Researcher: The target is a bacterial ACT domain-containing protein.

Target sequence: MAVQIKPVTLWRVEVPNEPGVLARTLEPLASARADLQVVMGYRFSGDRSRGAIEVAPVSGARATKAAGAAGLSQSGIPALRIEGDNRVGLGHAIASALAEAGINIDFVVAQVSGGRYSAIFGFDNEEALRRAAPILRRVARVAAPIAGRKSAARKSRKATRKRARR

Starting minibinder sequence: SRFRTIRIKGNDIVVDKSLLKYSEKDGLLIKVVTDEKTGKRYEAFFLSEDPDDPKNPDPVDFLAAKELPPQ

Folding the sequences together gives this model.
């Protein structure tokens, strides 16, 4: 499958760190039928009573109005979303390539589901983002050329590890 | 479509995608644009969506803009 890299705008609100705050923040978006693809919630390390919620995408008038009603506003952190076929070591390969280019990662959230790698990388500024985009495309596009495709033969063997044999 | 509208600092700018030029240095498609409301000039950077040809200007995603000095 082809790799996809797109800029993404996260929307963010600072919230009290308490039960129910995420549900309350998301309610206007759910009522507007916003199809959120990312939801992050985290506490500030220096203030345990406070945190932030970030969501994406917020697209169209209905979702934008709902986000505003929830107190969300566009994050100032430039970010790229990358999706593609996962391979062992992909996250490390991406991080290594960005480090070699001197590009700091402001934040990352990544997940694999159904063999697909999906991540959002935040950068220090727009210059870092534009330098990162071709690097991400190059690294993610280099699938495991030897394996090319997942054989129907399952890999029941690879998890055994050290039993002795081994 | 041949034209793409992008937004820089709150203002819309229409870009003719056929005029995008690939930069080997940056690995991106680039066009210098002018915001007609402010007179400011920018390098606008785009990523080709073509997985096999980074020089293909259609379709593209606008990534970022860098303000240029006044002429």
């Amino acid at each position: 499958m082809a790799v996809q890299i797109k800029p993404v705008t996260l929307w963010r609100v600072e919230v009290p760190n308490e039960p129910g705050v995420l549900a309350r923040t998301l309610e206007p978006l759910a009522s507007a039928r916003a199809d959120l693809q990312v939801v992050m919630g985290y506490r500030f390390s220096g203030d345990r009573s406070r945190g932030a919620i970030e969501v994406a995408p917020v697209s169209g008038a209905r979702a934008t109005k709902a986000a505003g009603a929830a107190g969300l506003s566009q994050s100032g952190i430039p970010a790229l979303r990358i999706e593609g076929d996962n391979r062992v070591g992909l996250g490390h390969a991406i991080a290594s390539a960005l480090a070699e280019a001197g590009i700091n990662i402001d934040f990352v959230v990544a997940q694999v589901s159904g063999g697909r790698y999906s991540a959002i990388f935040g950068f220090d500024n727009e210059e870092a983002l534009r330098r990162a985009a071709p690097i991400l495309r190059r690294v993610a596009r280099v699938a495991a050329p030897i394996a090319g495709r997942k054989s129907a033969a399952r890999k029941s063997r690879k998890a055994t590890r050290k039993r002795a044999r081994r | 479509s041949r034209f793409r509208t992008i937004r820089i600092k709150g203002n819309d700018i229409v870009v003719d995608k056929s005029l995008l030029k690939y930069s080997e240095k940056d690995g991106l498609l680039i066009k210098v644009v002018t915001d007609e409301k402010t007179g400011k000039r920018y390098e606008a950077f785009f990523l080709s969506e073509d997985p096999d040809d980074p020089k293909n200007p259609d379709p593209v995603d606008f990534l970022a803009a860098k303000e240029l000095p006044p002429q």

Modeller: Every structure and outcome here is a computed prediction, not a laboratory measurement.

Researcher: What does F45->V do, in the binder's fifth strand?

Modeller: It is predicted to be very damaging. F45 rests against the target's R130, and with valine the binder finds no reliable placement. The short side chain probably cannot cover the arginine's hydrocarbon stem.

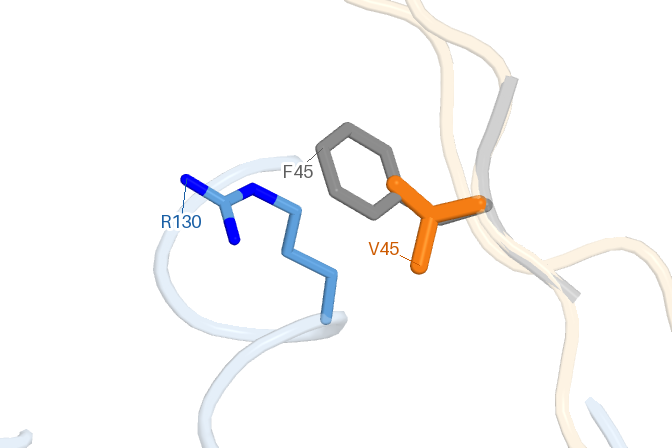
F45->V overlaid on the earlier pose near target R130, with the old side chain gray, the new orange and the target blue. Throughout, dashed lines are the polar contacts of just the one model drawn; the description keeps to bonds found in a majority of the models.

Researcher: And L47->M, on the same strand?

Modeller: Computed binding goes up, and this mutant becomes the reference. Methionine keeps leucine's contacts with target I5 and A133 and also reaches R137. That reach may outweigh the loss of the links from binder P51 and D52 to target R141.

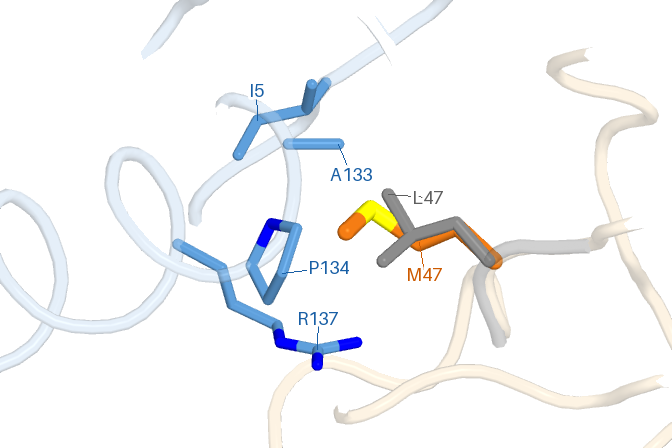
L47->M with target I5, A133, P134 and R137.

Researcher: How does F45->W compare with that reference?

Modeller: Predicted affinity falls. Tryptophan still lies against target R130, and binder P51 and L63 even gain contacts, so the contacts alone don't explain the drop.

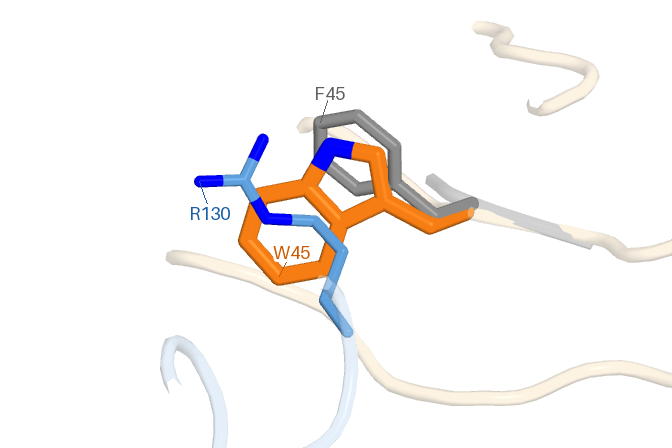
F45->W beside target R130.

Researcher: What about D26->E/A64->H/A65->L, in a loop and the sixth strand?

Modeller: The calculation disfavors it. E26 keeps the salt bridge to target R130, H64 adds a hydrogen bond to that arginine, and L65 makes no lasting contact. The binder shifts, forming new salt bridges but losing the one from its E49 to target K6. No single swap can be blamed.

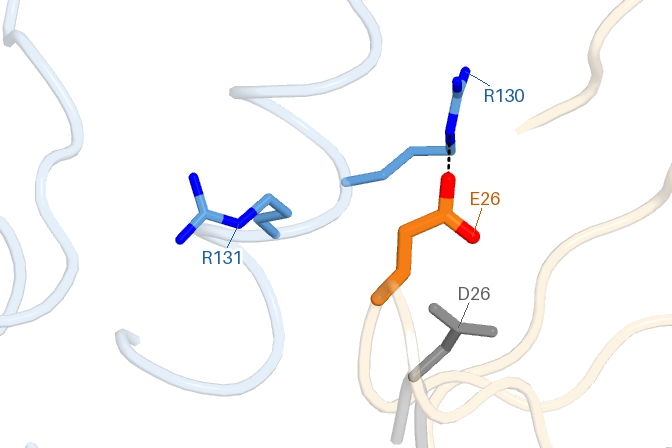
D26->E with target R130 and R131.

Researcher: What happens with M47->Q?

Modeller: Computed binding drops sharply. Methionine's packing against target I5, A133 and R137 gives way to an uncertain docking. Glutamine is similar in length, which suggests this patch needs a nonpolar side chain.

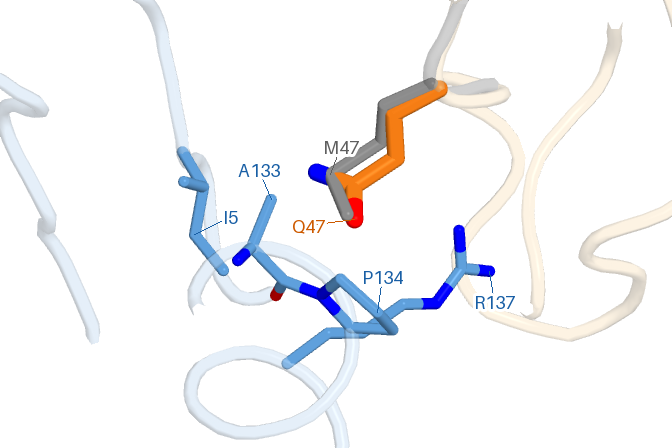
M47->Q with target I5, A133, P134 and R137.

Researcher: And D61->E, in the sixth strand?

Modeller: The predicted effect is negative. Glutamate touches target K6 and P7 but lacks aspartate's salt bridge to K6, and binder E49 loses its bridge to that lysine too. The extra carbon seems to put the charge out of position.

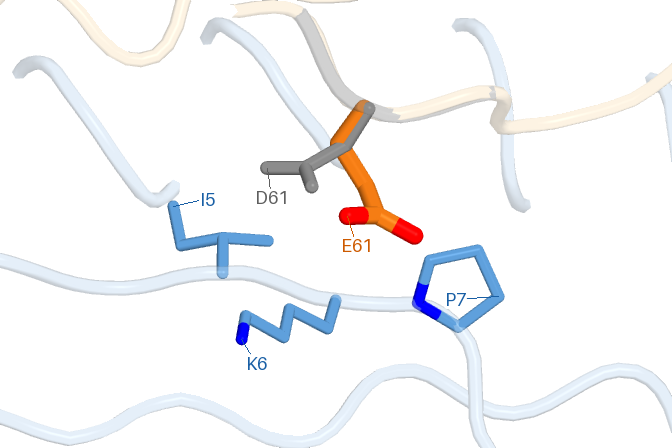
D61->E near target I5, K6 and P7, with the old binder overlaid on the new pose.

Researcher: How does F45->D fare?

Modeller: It is strongly disfavored by the calculation. Aspartate still touches target R130 and adds a salt bridge, while binder D61 and L63 lose contact with target P7 and L129, respectively. Charge pairing apparently cannot replace the phenyl ring's broad surface.

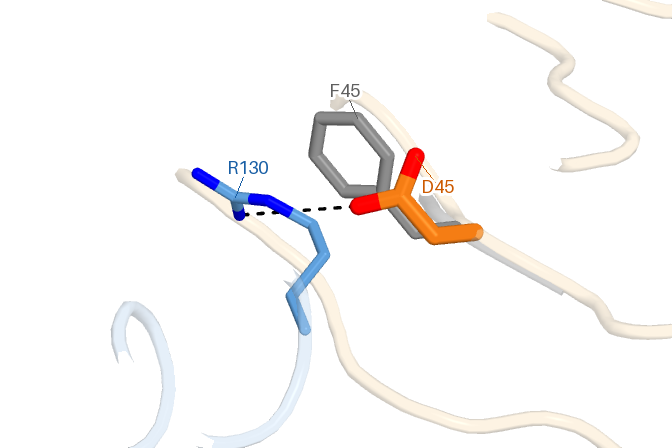
F45->D beside target R130.

Researcher: What about F62->N, in the sixth strand?

Modeller: Computed binding goes down. Both residues only graze target P7, so the contacts offer no explanation. Asparagine generally suits strands less well, and might unsettle the binder itself.

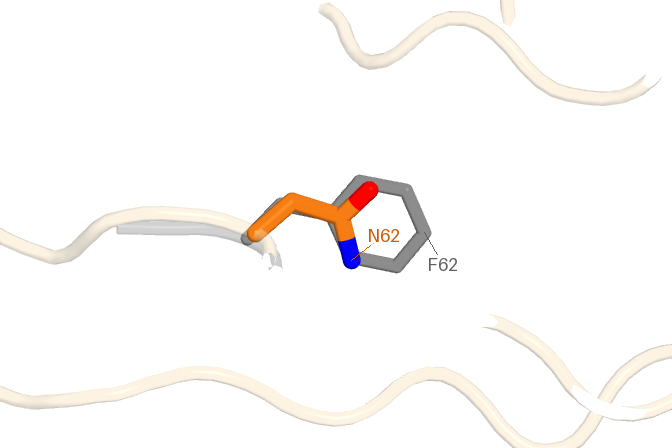
F62->N, with no target residue near enough to draw.

Researcher: And D26->Q/L28->A/M47->R?

Modeller: Predicted affinity falls steeply, and no dependable complex emerges. The mutant removes the acid paired with target R130, trims the fourth-strand leucine lying against R130 and P134, and puts a positive charge near target R137. Any of these could contribute.

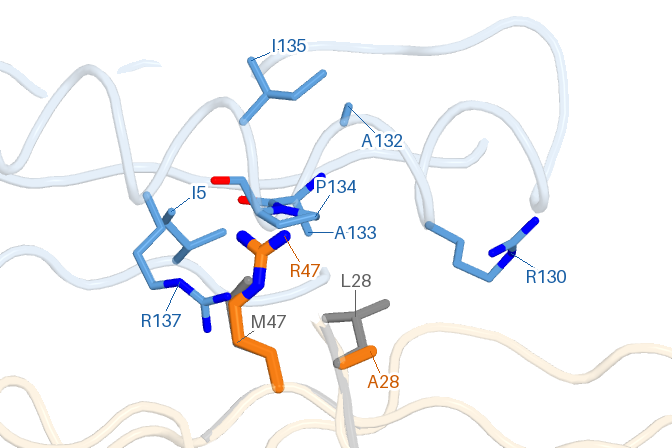
L28->A/M47->R overlaid on the earlier pose, near target I5, R130, A133, P134 and R137.

Researcher: What does the loop swap P54->E do?

Modeller: It is predicted to be advantageous, and joins M47 in the reference. Proline only brushes target R137, whereas glutamate lies against it and forms salt bridges with both R137 and R141. The binder's P51 backbone also regains its hydrogen bond to R141. These arginines sit one helical turn apart, which plausibly lets one acid serve both.

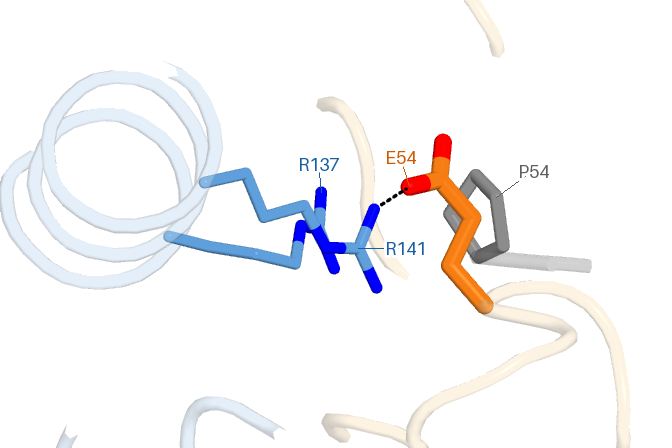
P54->E with target R137 and R141.

Researcher: How about D26->V/G27->Q/F45->W?

Modeller: The predicted effect is strongly negative, with no settled binding arrangement. In the reference, D26 and F45 engage target R130, and the G27 backbone hydrogen-bonds to target R137. Tryptophan is already disfavored alone, and losing the acid and the flexible glycine may compound that.

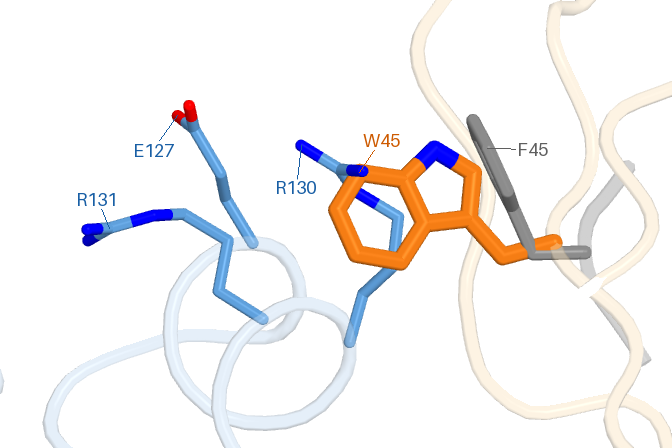
F45->W overlaid on the earlier pose, near target E127, R130 and R131.

Researcher: And K9->G/P51->D/D61->Y?

Modeller: Computed binding goes far down. Loop position 9 has no stable target contact either way. D51 forms a salt bridge with target R141, but the binder shifts and its E54 loses both bridges. Y61 touches target K6 without aspartate's charge pairing. These losses probably outweigh the new bridge.

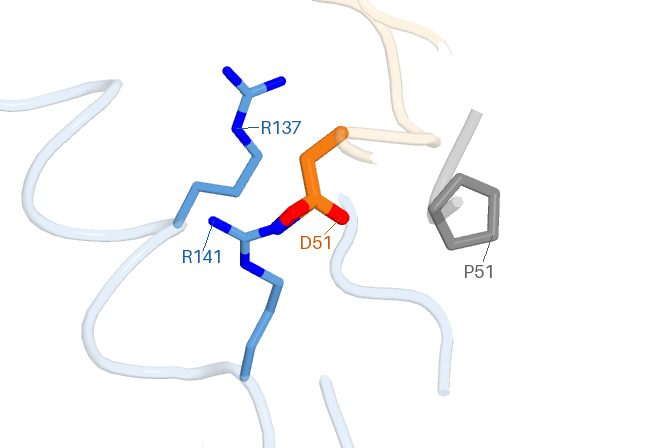
P51->D near target R137 and R141, with the old binder overlaid on the new pose.

Researcher: What of D26->P/E49->L/E54->Q, all in loops?

Modeller: The calculation heavily disfavors it and cannot place the binder with confidence. Each swap removes an acid: D26 pairs with target R130, E49 with K6, and E54 with R137 and R141. Together, those pairings appear important for holding this basic surface.

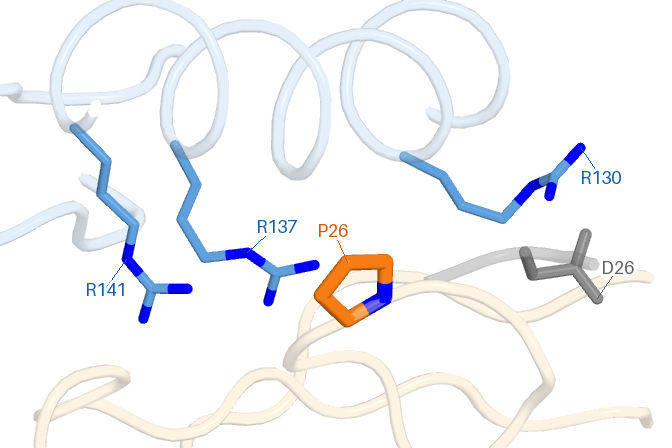
D26->P overlaid on the earlier pose, with target R130, R137 and R141.

Researcher: How does R4->M/E49->D/P59->S do?

Modeller: Predicted affinity rises, and all three swaps enter the reference. D49 keeps the salt bridge to target K6 with a shorter side chain, and binder D61 now packs against that lysine too. Positions 4, in the first strand, and 59, in a loop, have no persistent target contact before or after. Which swap helps is unresolved.

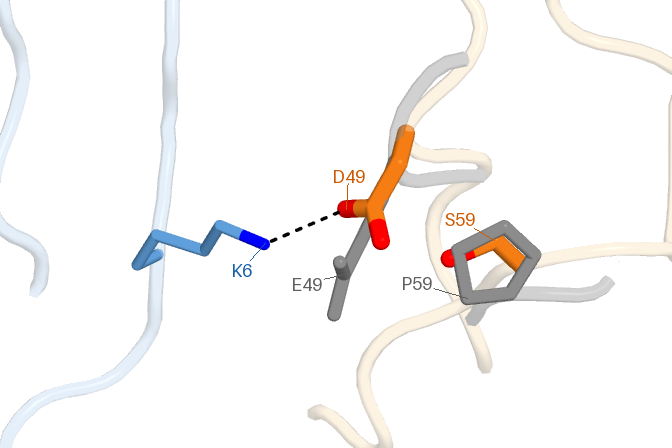
E49->D/P59->S with target K6.

Researcher: And K21->E/G27->E/P51->D?

Modeller: This mutant is predicted to be damaging. Position 21 has no regular target contact. E27 trades glycine's backbone hydrogen bond to target R137 for packing on P134 and a salt bridge to R138, while D51 loses proline's contact with target A2. The binder shifts and sheds packing at its E54, D61 and L63, which may cost more than the new contacts return.

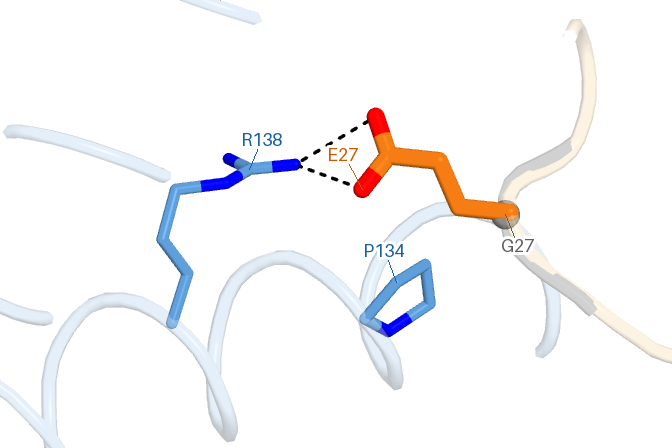
G27->E near target P134 and R138, with the old binder overlaid on the new pose.

Researcher: What about I30->T/E36->P/D49->E?

Modeller: It is predicted to be tolerated, with essentially no change, so the reference stays. Positions 30 and 36 make no sustained target contact, and E49 still bridges to target K6, although binder D61 loses its packing there. Either acid seems workable at 49.

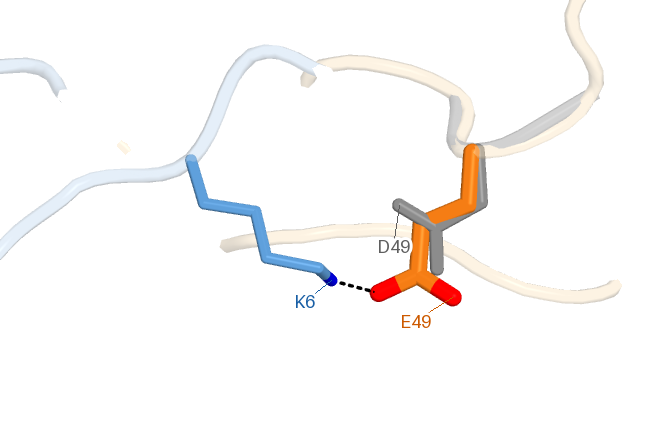
D49->E beside target K6.

Researcher: How does L28->F/M47->V/E54->N fare?

Modeller: Computed binding plunges, and the binder's placement becomes uncertain. Phenylalanine adds bulk where leucine meets target P134, valine is shorter than the methionine spanning target I5 and the helix, and asparagine lacks the charge for R137 and R141. Their effects cannot be separated.

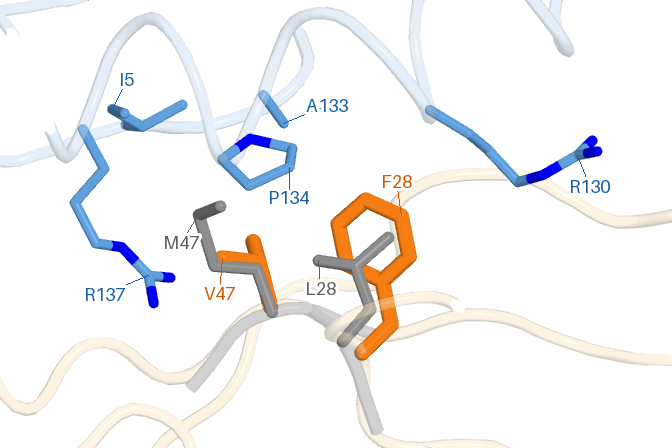
L28->F/M47->V with target I5, R130, A133, P134 and R137.

Researcher: And D61->Y on its own?

Modeller: The calculation disfavors it. Tyrosine stays against target K6 but gives up the salt bridge and the contact with P7. Binder D49 and E54 also lose their bridges to target K6 and R141, respectively. As with glutamate, a larger residue here seems to disturb the pairing around the lysine.

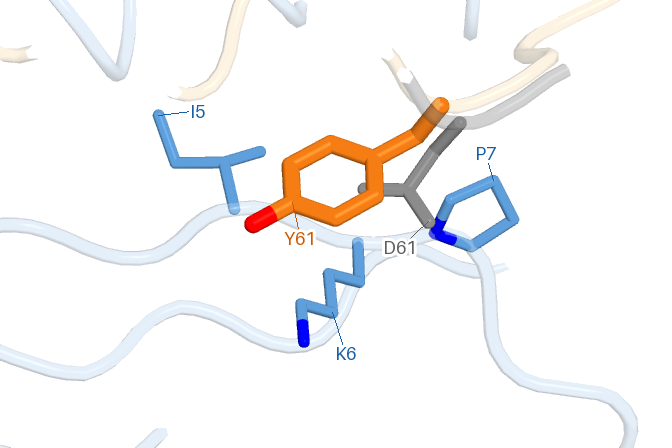
D61->Y with target I5, K6 and P7.

Researcher: What does L28->D do?

Modeller: Predicted affinity falls a long way. Leucine's packing against target P134 is exchanged for a salt bridge to R130. As at binder position 45, an added charge pair looks like a poor substitute for nonpolar contact.

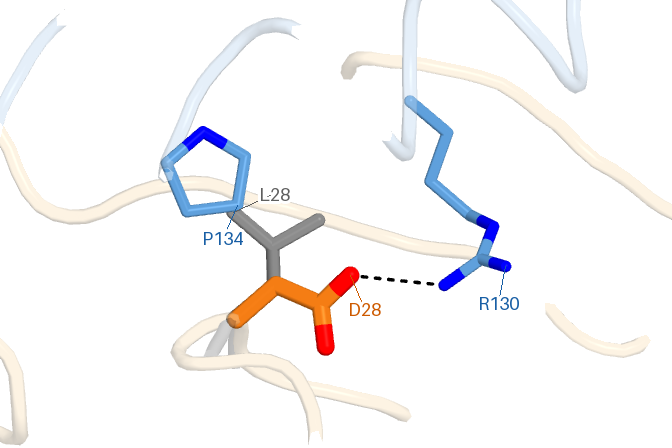
L28->D with target R130 and P134.

Researcher: Which design comes out best overall?

Modeller: The one carrying R4->M/L47->M/E49->D/P54->E/P59->S. The calculation favors it strongly over the start and models its interface confidently.

Final sequence: SRFMTIRIKGNDIVVDKSLLKYSEKDGLLIKVVTDEKTGKRYEAFFMSDDPDDEKNPDSVDFLAAKELPPQ

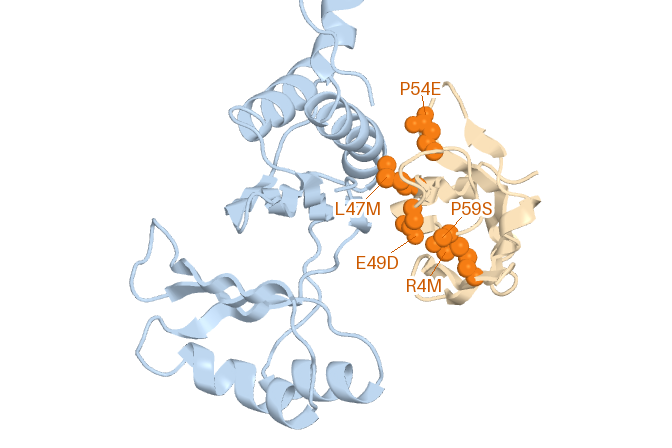
The final complex, with the target pale blue, the binder pale orange and side chains that differ from the start as orange spheres.

Researcher: So what does this target want from a binder?

Modeller: The predictions favor a nonpolar strand face bordered by well-placed acids. On that face, they prefer phenylalanine at binder position 45, against target R130, over valine, tryptophan or aspartate. Methionine at 47, reaching target I5, A133, P134 and R137, does better than leucine and far better than glutamine. Leucine at 28 covers target P134. Binder L63 and A64 extend the packing to target P7, L129 and E126, though neither is swapped alone.

Around the edge, the favored acids are D26 for target R130, E54 for target R137 and R141, and D61 plus either acid at 49 for target K6. Binder G27 adds a backbone hydrogen bond to target R137.

The predictions argue against polar residues at 28, 45 or 47, larger residues at 61, asparagine at 62, and stripping the loop acids. Even on this basic surface, a new salt bridge is favored where it adds to the existing interface, and disfavored where it displaces nonpolar packing or comes with a shift of the binder.